The residue to know first on this target is an aspartate in a loop near the start of the chain. It sits among several others, and together they make a strongly acidic pocket. Aspartates like these are the catalytic hallmark of the HAD family of enzymes.

The target is a HAD domain-containing protein from Betaproteobacteria, possibly one domain of a longer chain. All the structures and binding outcomes described here are computed predictions, not experimental measurements.

Target sequence: MWNLDMTILFLDFDGVLHPNGAFRHSNGKIVLDADGHDLFEHAELLAGILDPHPRVKIVLSTSWVPTLGFATAKECLPVALQRRLVGTTWQGARIKLTWDSMTRYQQINSYVARRRLTNWIAVDDNDIGWPADKRQHLVHTNEWGGLGDTKAQQNLIDWLERLKED

The aspartate in question is Asp12, with Asp14, Asp124 and Asp125 close by. Around this pocket the surface changes character: Phe23, Val31 and Trp64 offer greasy patches, while His25, Asp33 and Glu143 offer polar or charged ones.

Starting binder, the first baseline: SEEEFKKRVFEEIDRANLTPSQKARFKRIFKKLFAESSPDSRYTPITYKGYDANARRILDSLLYRAYLYFRNQ

Predicted starting complex, target first:
């Protein structure tokens, strides 16, 4: 019953909510190398796409978690998205070397397999390692446009609407 | 000189075995770094996705060398 009523969205930040190109400054400041763009500029757009889908929960699938910690990564998001967060694909420093050798798909699939998820989608600009028979689970963004690209938005909307029909 | 160092960084990017897109991206990164009021600050990428191993090595090398240069001024 839980799996039938809940959909997990695996959310990346870079190349999804803003262009790829975020750097950590030694003083803790995060800077974006993308003229004319701002960090998290598409976060409110995502919140709007998800608004009709109250059962969609978010699992962070972003390098921001191992880099800055889950709490700091969570706090970067608007409250509407924070309320959807149920976890992260990051499993802690103990497995960092293994983690760093995994593709993004492998990181996501580790979570999917552990939780036996059947209803899930990933929003990510990184498609390396995605098997052909799993590509229906990927909303593949361009690293520059992210969710600002209307095709990516429509792909996500279409996927979410099909889950309602089930 | 500082201007000579900056010029050499851009020349090294141009000579590097990088795609034109990667070269343009690296030049934007260093243009922003050099415009900082404290360019001796260390910057590290939060993610390397979209970079092959060669591009990652070159970026890290240049960022570190710029950090060392400006720290020692």
């Amino acid at each position: 019953m839980w799996n039938l009523d809940m959909t997990i969205l695996f959310l990346d930040f870079d190349g999804v909510l803003h262009p790829n190109g975020a750097f950590r400054h030694s003083n803790g400041k995060i800077v974006l190398d993308a003229d004319g763009h701002d960090l998290f500029e598409h976060a409110e757009l995502l919140a709007g796409i998800l608004d009709p889908h109250p059962r969609v929960k978010i699992v962070l699938s972003t390098s921001w978690v191992p880099t800055l910690g889950f709490a700091t990564a969570k706090e970067c998001l608007p409250v509407a998205l924070q309320r959807r967060l149920v976890g992260t694909t990051w499993q802690g420093a103990r497995i960092k070397l293994t983690w760093d050798s995994m593709t993004r798909y492998q990181q996501i699939n580790s979570y999917v397999a552990r939780r036996r998820l059947t209803n899930w989608i990933a929003v990510d600009d990184n498609d390396i390692g995605w098997p052909a028979d799993k590509r229906q689970h990927l909303v593949h963004t361009n690293e520059w446009g992210g969710l600002g690209d209307t095709k990516a938005q429509q792909n996500l909307i279409d996927w979410l609407e099909r889950l309602k029909e089930d | 000189s500082e201007e000579e160092f900056k010029k050499r960084v851009f020349e090294e990017i141009d000579r590097a075995n990088l795609t034109p897109s990667q070269k343009a991206r690296f030049k934007r990164i260093f243009k922003k770094l050099f415009a900082e009021s404290s360019p001796d600050s260390r910057y590290t990428p939060i993610t390397y996705k979209g970079y092959d191993a060669n591009a990652r090595r070159i970026l890290d090398s240049l960022l570190y060398r710029a950090y060392l240069y400006f720290r020692n001024q």

The binder is a 73-residue miniprotein. Its second helix lies near the target's Phe23 and Asp33, and the loop and short strand that follow carry residues 41 to 49 along the target's edge to the acidic pocket. Each step below tests mutations on the baseline, the best design so far.

What happens with arginine in place of Ile29, on the binder's second helix? The variant is expected to be a weaker binder, so the baseline stays. Ile29 rests against the target's Phe23 and Asp33, and the model finds no reliable placement for the arginine. The likely cost is a greasy side chain given up for a charged one beside Phe23.

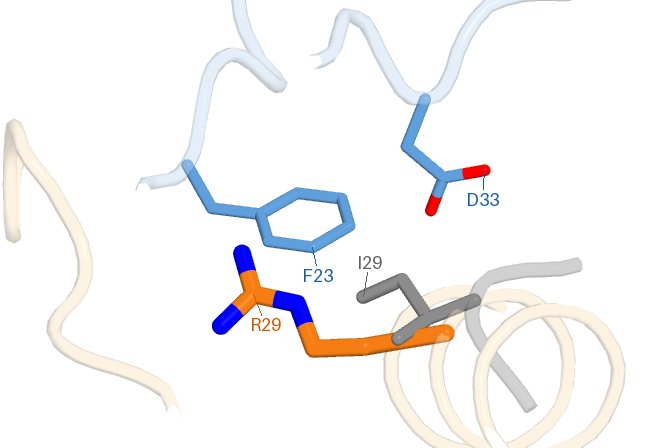
Arginine in place of Ile29, with the old side chain in gray, the new one in orange and the target's Phe23 and Asp33 in blue. Dashes in these pictures mark polar contacts in a single prediction; the text follows the consensus of the predictions, so the two can differ.

Can the binder take arginine in place of Lys32 together with threonine in place of Tyr43? This pair makes a poorer predicted binder, and the baseline is kept. Lys32, on the helix, forms salt bridges with the target's Asp33 and Asp35, and its side chain hydrogen-bonds to the backbone of the target's Leu32. Tyr43, on the strand, lies against His25 and Val31. Arginine keeps the positive charge, whereas threonine gives up an aromatic ring, which may be the greater loss, but the pair cannot be split.

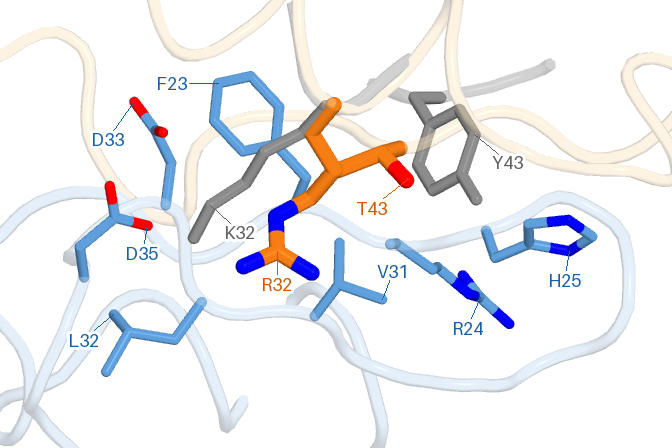
Arginine in place of Lys32 and threonine in place of Tyr43, laid onto the earlier pose, with the target's Phe23, Arg24, His25, Val31, Leu32, Asp33 and Asp35.

How does serine do in place of Ile46, in the loop after the strand? It is inferior by the score, and the baseline does not change. Ile46 pairs with Ala22 through the backbone, while its side chain sits among Ala22, Phe23, Arg24, Ile30, Ser63 and Trp64 of the target. Serine is small and polar, so it probably fills this largely greasy spot poorly.

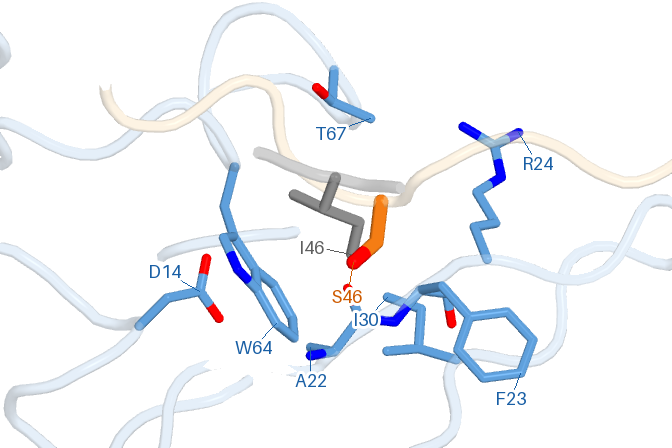
Serine in place of Ile46, with the target's Asp14, Ala22, Phe23, Arg24, Ile30, Trp64 and Thr67.

What if isoleucine stands in place of Arg25 and lysine in place of Arg28, both on the second helix? The double mutant is expected to be a weaker binder and is set aside. Arg25 makes a salt bridge with the target's Glu143 and a side-chain hydrogen bond to the backbone of Asn20; Arg28 only brushes Asp33 and Trp144. Lysine preserves its charge and isoleucine does not, so the loss of charge at 25 is a plausible cause, though not an isolated one.

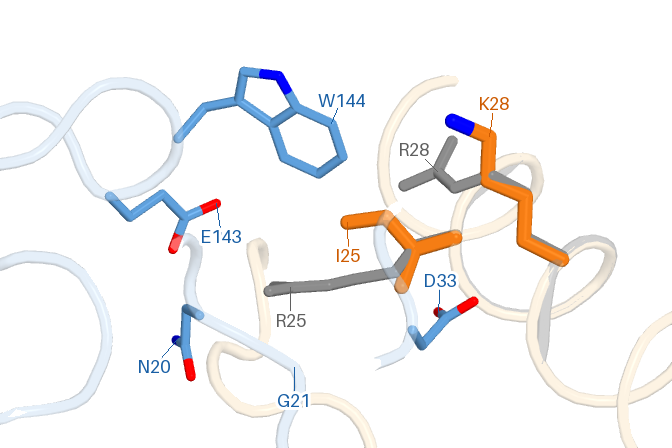
Isoleucine in place of Arg25 and lysine in place of Arg28, laid onto the earlier pose, with the target's Asn20, Gly21, Asp33, Glu143 and Trp144.

Would tyrosine work in place of Lys49, the residue that reaches into the acidic pocket? It gives a poorer predicted binder, and the baseline holds. Lys49 forms salt bridges with the target's Asp12, Asp124 and Asp125, despite the like charge of Arg104 nearby. Tyrosine has no positive charge to offer those aspartates, which probably accounts for the drop.

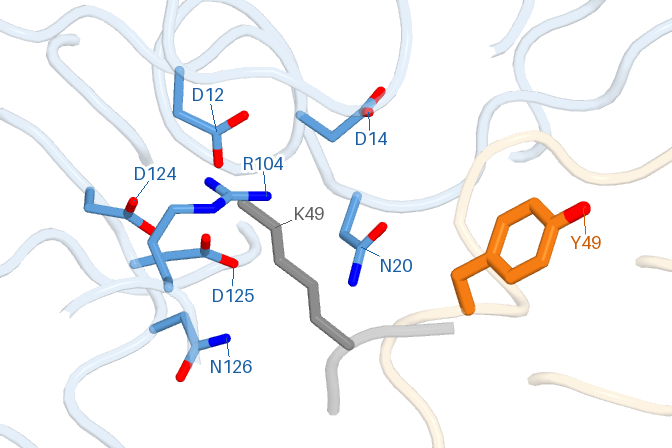
Tyrosine in place of Lys49, laid onto the earlier pose, with the target's Asp12, Asp14, Asn20, Arg104, Asp124, Asp125 and Asn126.

What does tryptophan do in place of Tyr43, on the strand? It is superior by the score and becomes the new baseline. Tyr43 touches His25 and Val31; Trp43 keeps both and adds the target's Phe23 and Arg24. The larger aromatic surface is a reasonable explanation. Elsewhere, Arg25 now pairs with Asp33 and the binder's Glu36 with the target's Lys29, while Ile46 loses its contact with Phe23.

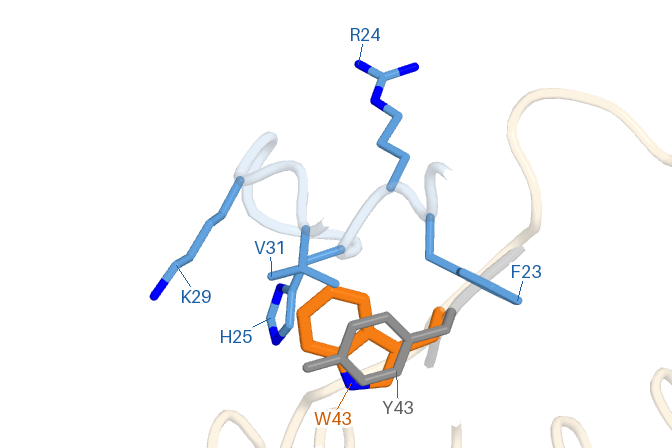
Tryptophan in place of Tyr43, with the target's Phe23, Arg24, His25, Lys29 and Val31.

Does methionine in place of Gly50, in the loop just past Lys49, change anything? Hardly: it is predicted to bind about as well as the baseline, which therefore stays. Gly50 scarcely meets the target, while Met50 lies against Asn20. At the same time Arg25 trades its salt bridge with Asp33 for one with Glu143, and Lys32 drops its hydrogen bond to Leu32, so gains and losses may roughly cancel.

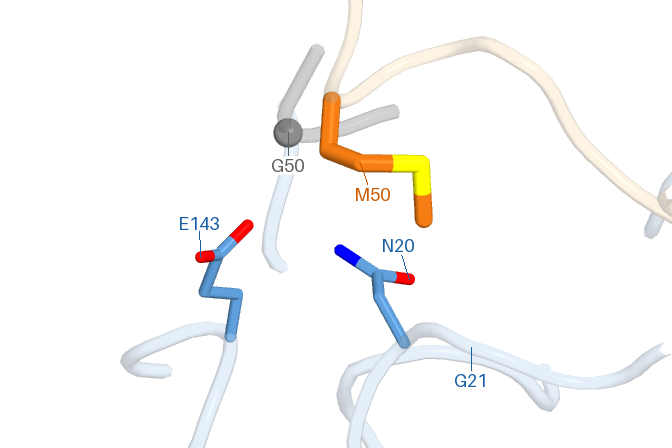
Methionine in place of Gly50, with the target's Asn20, Gly21 and Glu143.

What follows from valine in place of Arg42 and glutamine in place of Lys49, both in loops? The pair is expected to be a far weaker binder, and the baseline remains. Arg42 meets the target's Ser26 through its backbone, a contact that does not depend directly on its side chain. Lys49 holds salt bridges with Asp12 and Asp125, and glutamine is uncharged. That missing charge probably contributes, but the share owed to each mutation is unknown.

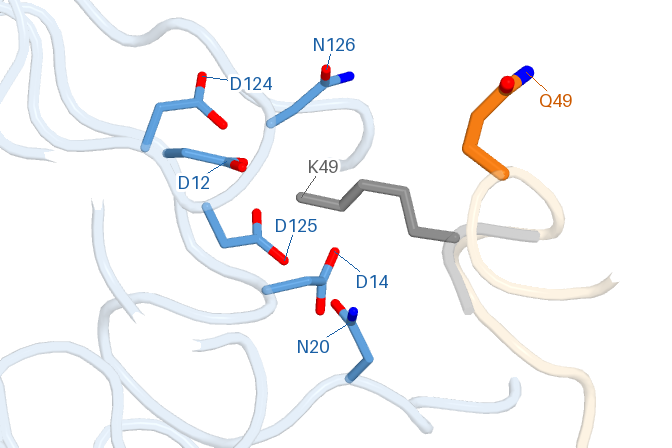
Glutamine in place of Lys49, laid onto the earlier pose, with the target's Asp12, Asp14, Asn20, Asp124, Asp125 and Asn126.

Can aspartate replace Arg25 while threonine replaces Ser41, in the loop before the strand? This double mutant is far inferior by the score, so nothing is carried forward. In the baseline Arg25 forms a salt bridge with the target's Asp33 and lies against Trp144, while Ser41 hydrogen-bonds to His25. Aspartate would set a negative charge near Asp33, a likely source of repulsion, though threonine's part cannot be separated out.

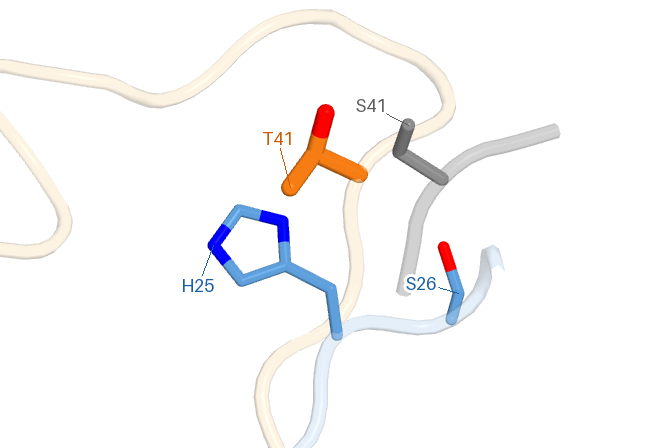
Threonine in place of Ser41, with the target's His25 and Ser26.

How about asparagine in place of Arg28 and valine in place of Ile46? Together they make a far poorer predicted binder, and the baseline is untouched. Arg28 now has a salt bridge with the target's Asp33, which uncharged asparagine cannot form. Ile46 sits against Ala22, Ile30 and Trp64, and valine is a little smaller. Either change could hurt, and the result does not say which matters more.

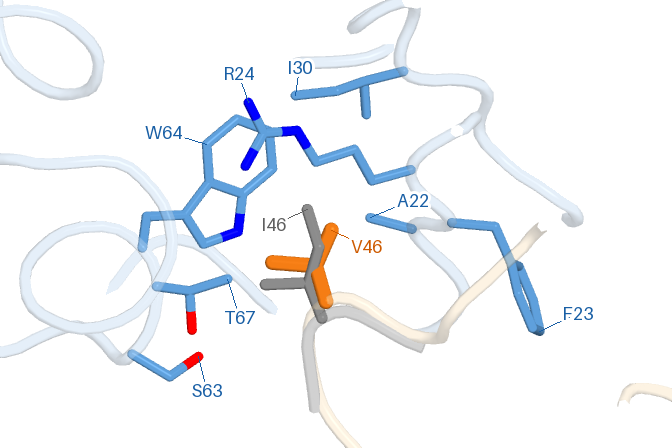
Valine in place of Ile46, with the target's Ala22, Phe23, Arg24, Ile30, Ser63, Trp64 and Thr67.

What becomes of the strand's end with histidine in place of Pro45 and threonine in place of Ile46? The variant is expected to bind far more weakly, and the baseline stands. Pro45 rests on the target's Phe23, and Ile46 on Ala22, Ile30 and Trp64. Both replacements are more polar than what they displace, which probably suits these greasy neighbors less, but the two effects are merged.

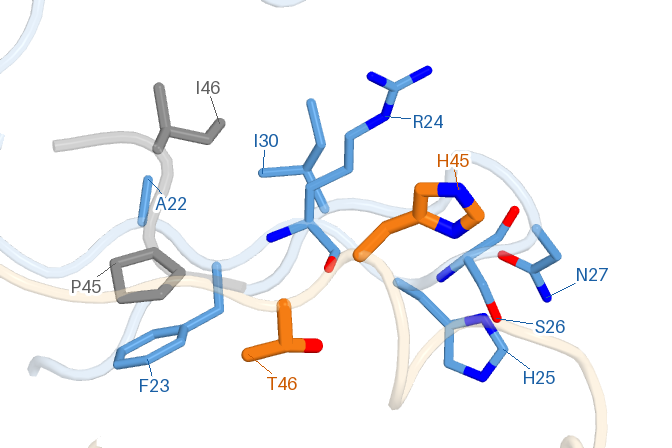
Histidine in place of Pro45 and threonine in place of Ile46, laid onto the earlier pose, with the target's Ala22, Phe23, Arg24, His25, Ser26, Asn27 and Ile30.

Do two small trims, serine in place of Thr44 and serine in place of Thr47, make a difference? They do: the pair is a better predicted binder and sets a new baseline. Residue 44 keeps its backbone pairing with the target's Arg24. At 47, threonine's contact with Asp14 thins to a light touch on Asp14 and Ser63. Nearby, the backbones of Ile46 and Lys49 gain hydrogen bonds to Thr67 and Asn20; less bulk may permit this, but neither serine can be credited alone.

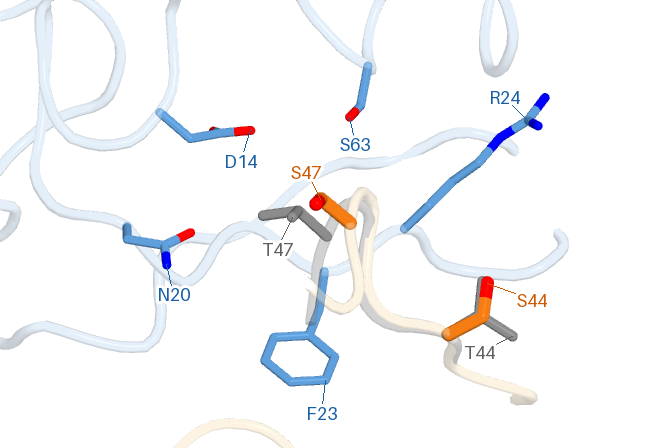
Serine in place of Thr44 and of Thr47, with the target's Asp14, Asn20, Phe23, Arg24 and Ser63.

Could leucine in place of Arg25 be balanced by arginine in place of Ile29, one turn along the helix? The swap makes a far weaker predicted binder, and the baseline is retained. Leu25 loses the salt bridge with Asp33 and the hydrogen bond to Asn20, keeping only faint contacts. Arg29 does gain a salt bridge with Asp33 and still touches Phe23. Moving the charge evidently does not compensate, though the contacts alone do not explain so large a drop.

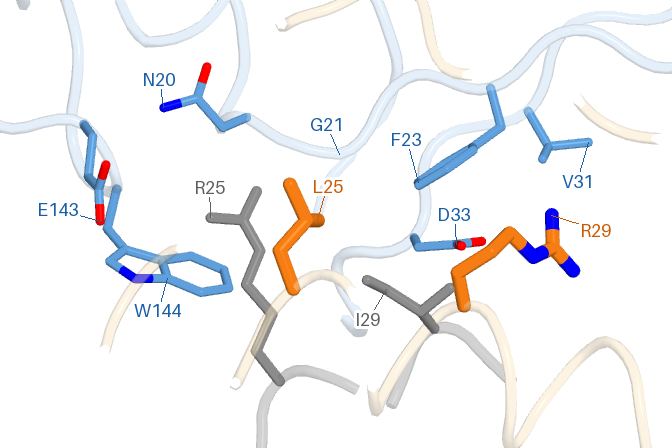
Arginine in place of Ile29 and leucine in place of Arg25, with the target's Asn20, Gly21, Phe23, Val31, Asp33, Glu143 and Trp144.

What about leucine in place of Phe34 and glycine in place of Asp40, both at the margins of the interface? This combination is superior by the score and becomes the baseline. Yet residue 34 has no steady contact with the target before or after, and residue 40 only grazes Ser26 in both versions. The contacts offer no reason for the gain, and the two mutations are not separated.

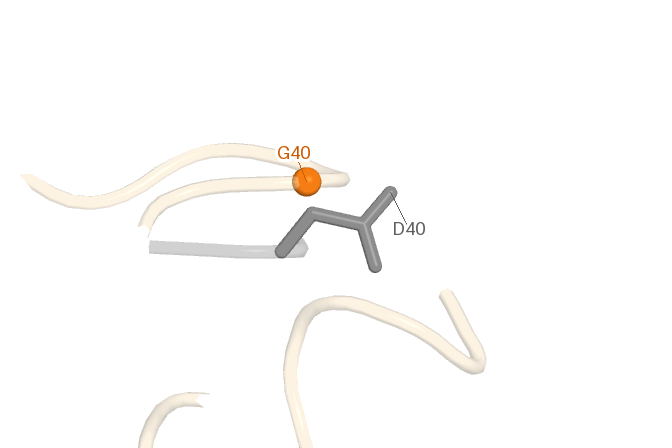
Glycine in place of Asp40, where no target residue lies close enough to be drawn.

Is bigger better at position 46, with phenylalanine in place of Ile46? No: the variant is inferior by the score, and the baseline stays. Phe46 keeps the backbone pairing with Ala22 and touches more of the target than isoleucine does, adding Phe23, Arg24, Ile30 and Thr67. The added contacts do not account for the result; a ring too bulky for the site is one possibility.

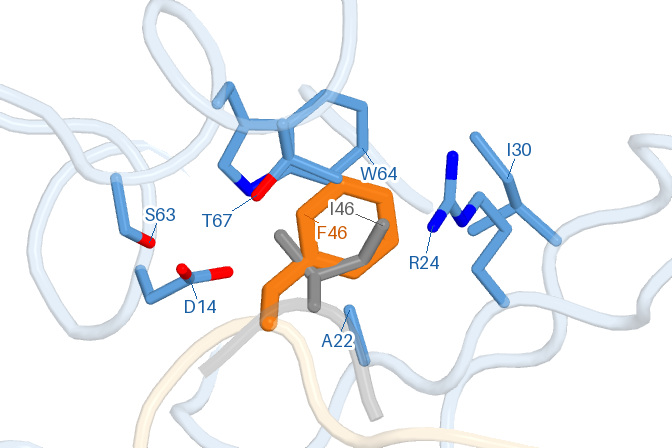
Phenylalanine in place of Ile46, with the target's Asp14, Ala22, Arg24, Ile30, Ser63, Trp64 and Thr67.

Will position 41 accept lysine in place of Ser41? It is expected to be a far weaker binder, so the baseline is unchanged. Ser41 sits against the target's His25 and hydrogen-bonds to it, and the model gives no dependable placement for the lysine. A long, charged side chain probably does not fit where a small polar one does.

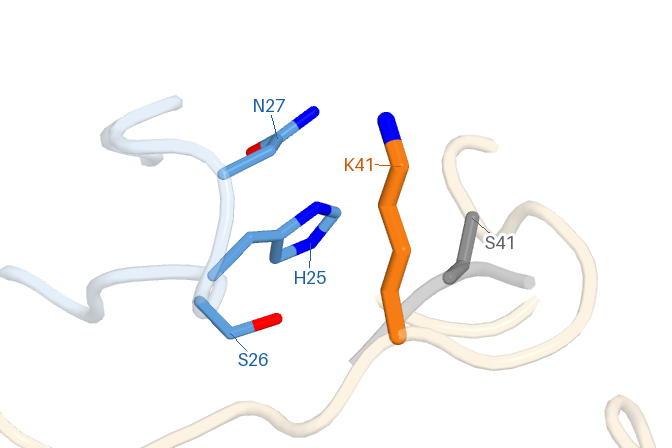
Lysine in place of Ser41, with the target's His25, Ser26 and Asn27.

And isoleucine in place of Ser47, beside the acidic pocket? This is a far poorer predicted binder, and the baseline is kept. Ser47 only skims the target's Asp14 and Ser63, whereas Ile47 settles against Ser63. A bulky greasy side chain so near an aspartate is a plausible mismatch, but the contacts do not show why the penalty is so large.

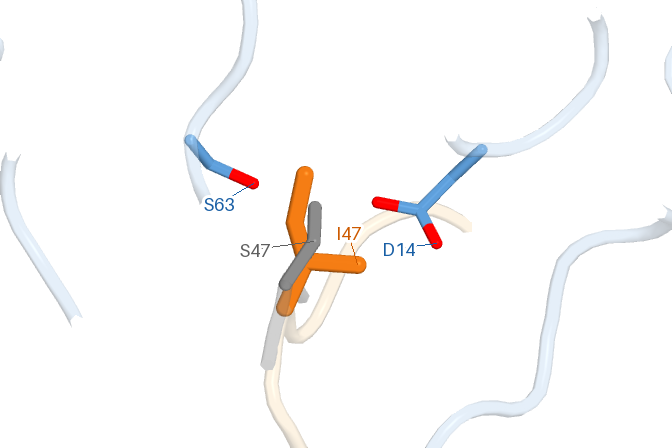
Isoleucine in place of Ser47, with the target's Asp14 and Ser63.

The best design overall is therefore the baseline with leucine at 34, glycine at 40, tryptophan at 43, and serine at 44 and 47. It is expected to be a far stronger binder than the starting design.

Final binder: SEEEFKKRVFEEIDRANLTPSQKARFKRIFKKLLAESSPGSRWSPISYKGYDANARRILDSLLYRAYLYFRNQ

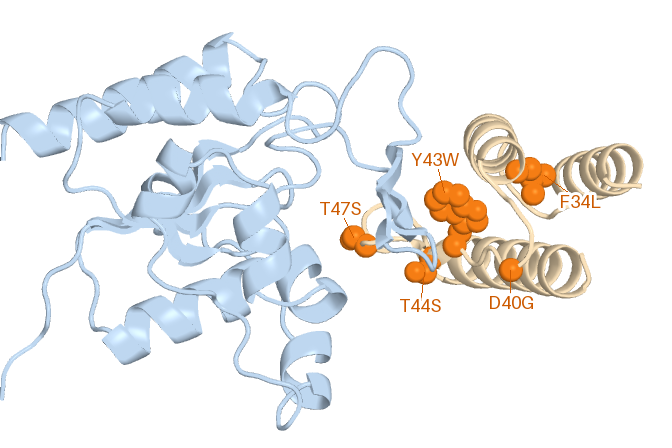
The whole final complex, with the target in pale blue, the binder in pale orange, and the side chains that differ from the start as orange spheres.

So what does this target want from a binder? The predictions favor a positive charge at the acidic pocket: Lys49 answers Asp12 and Asp125, tyrosine there is worse, and glutamine is far worse as part of a pair. They also favor arginine at 25, facing Asp33, although isoleucine, aspartate and leucine were each tried only alongside a second mutation.

The greasy surface wants fitted side chains. Isoleucine at 46 outscores serine and phenylalanine, each tested alone, and the pairs containing valine or threonine also fall short, so both polarity and a change of size look risky. Ile29 is best left greasy against Phe23. At 43, a broad aromatic ring is favored, with tryptophan ahead of tyrosine.

Near His25 and Asp14 the predictions favor small and polar. Serine at 41 is far ahead of lysine, and serine at 47 is far ahead of isoleucine. The gains that came with serines at 44 and 47, and with the changes at 34 and 40, belong to pairs, so no single residue should be credited. Position 50 seems tolerant, at least of methionine. What to avoid, then, is losing positive charge opposite the aspartates, putting polar groups into the greasy patch, and forcing bulk into the tight spots at 41 and 47.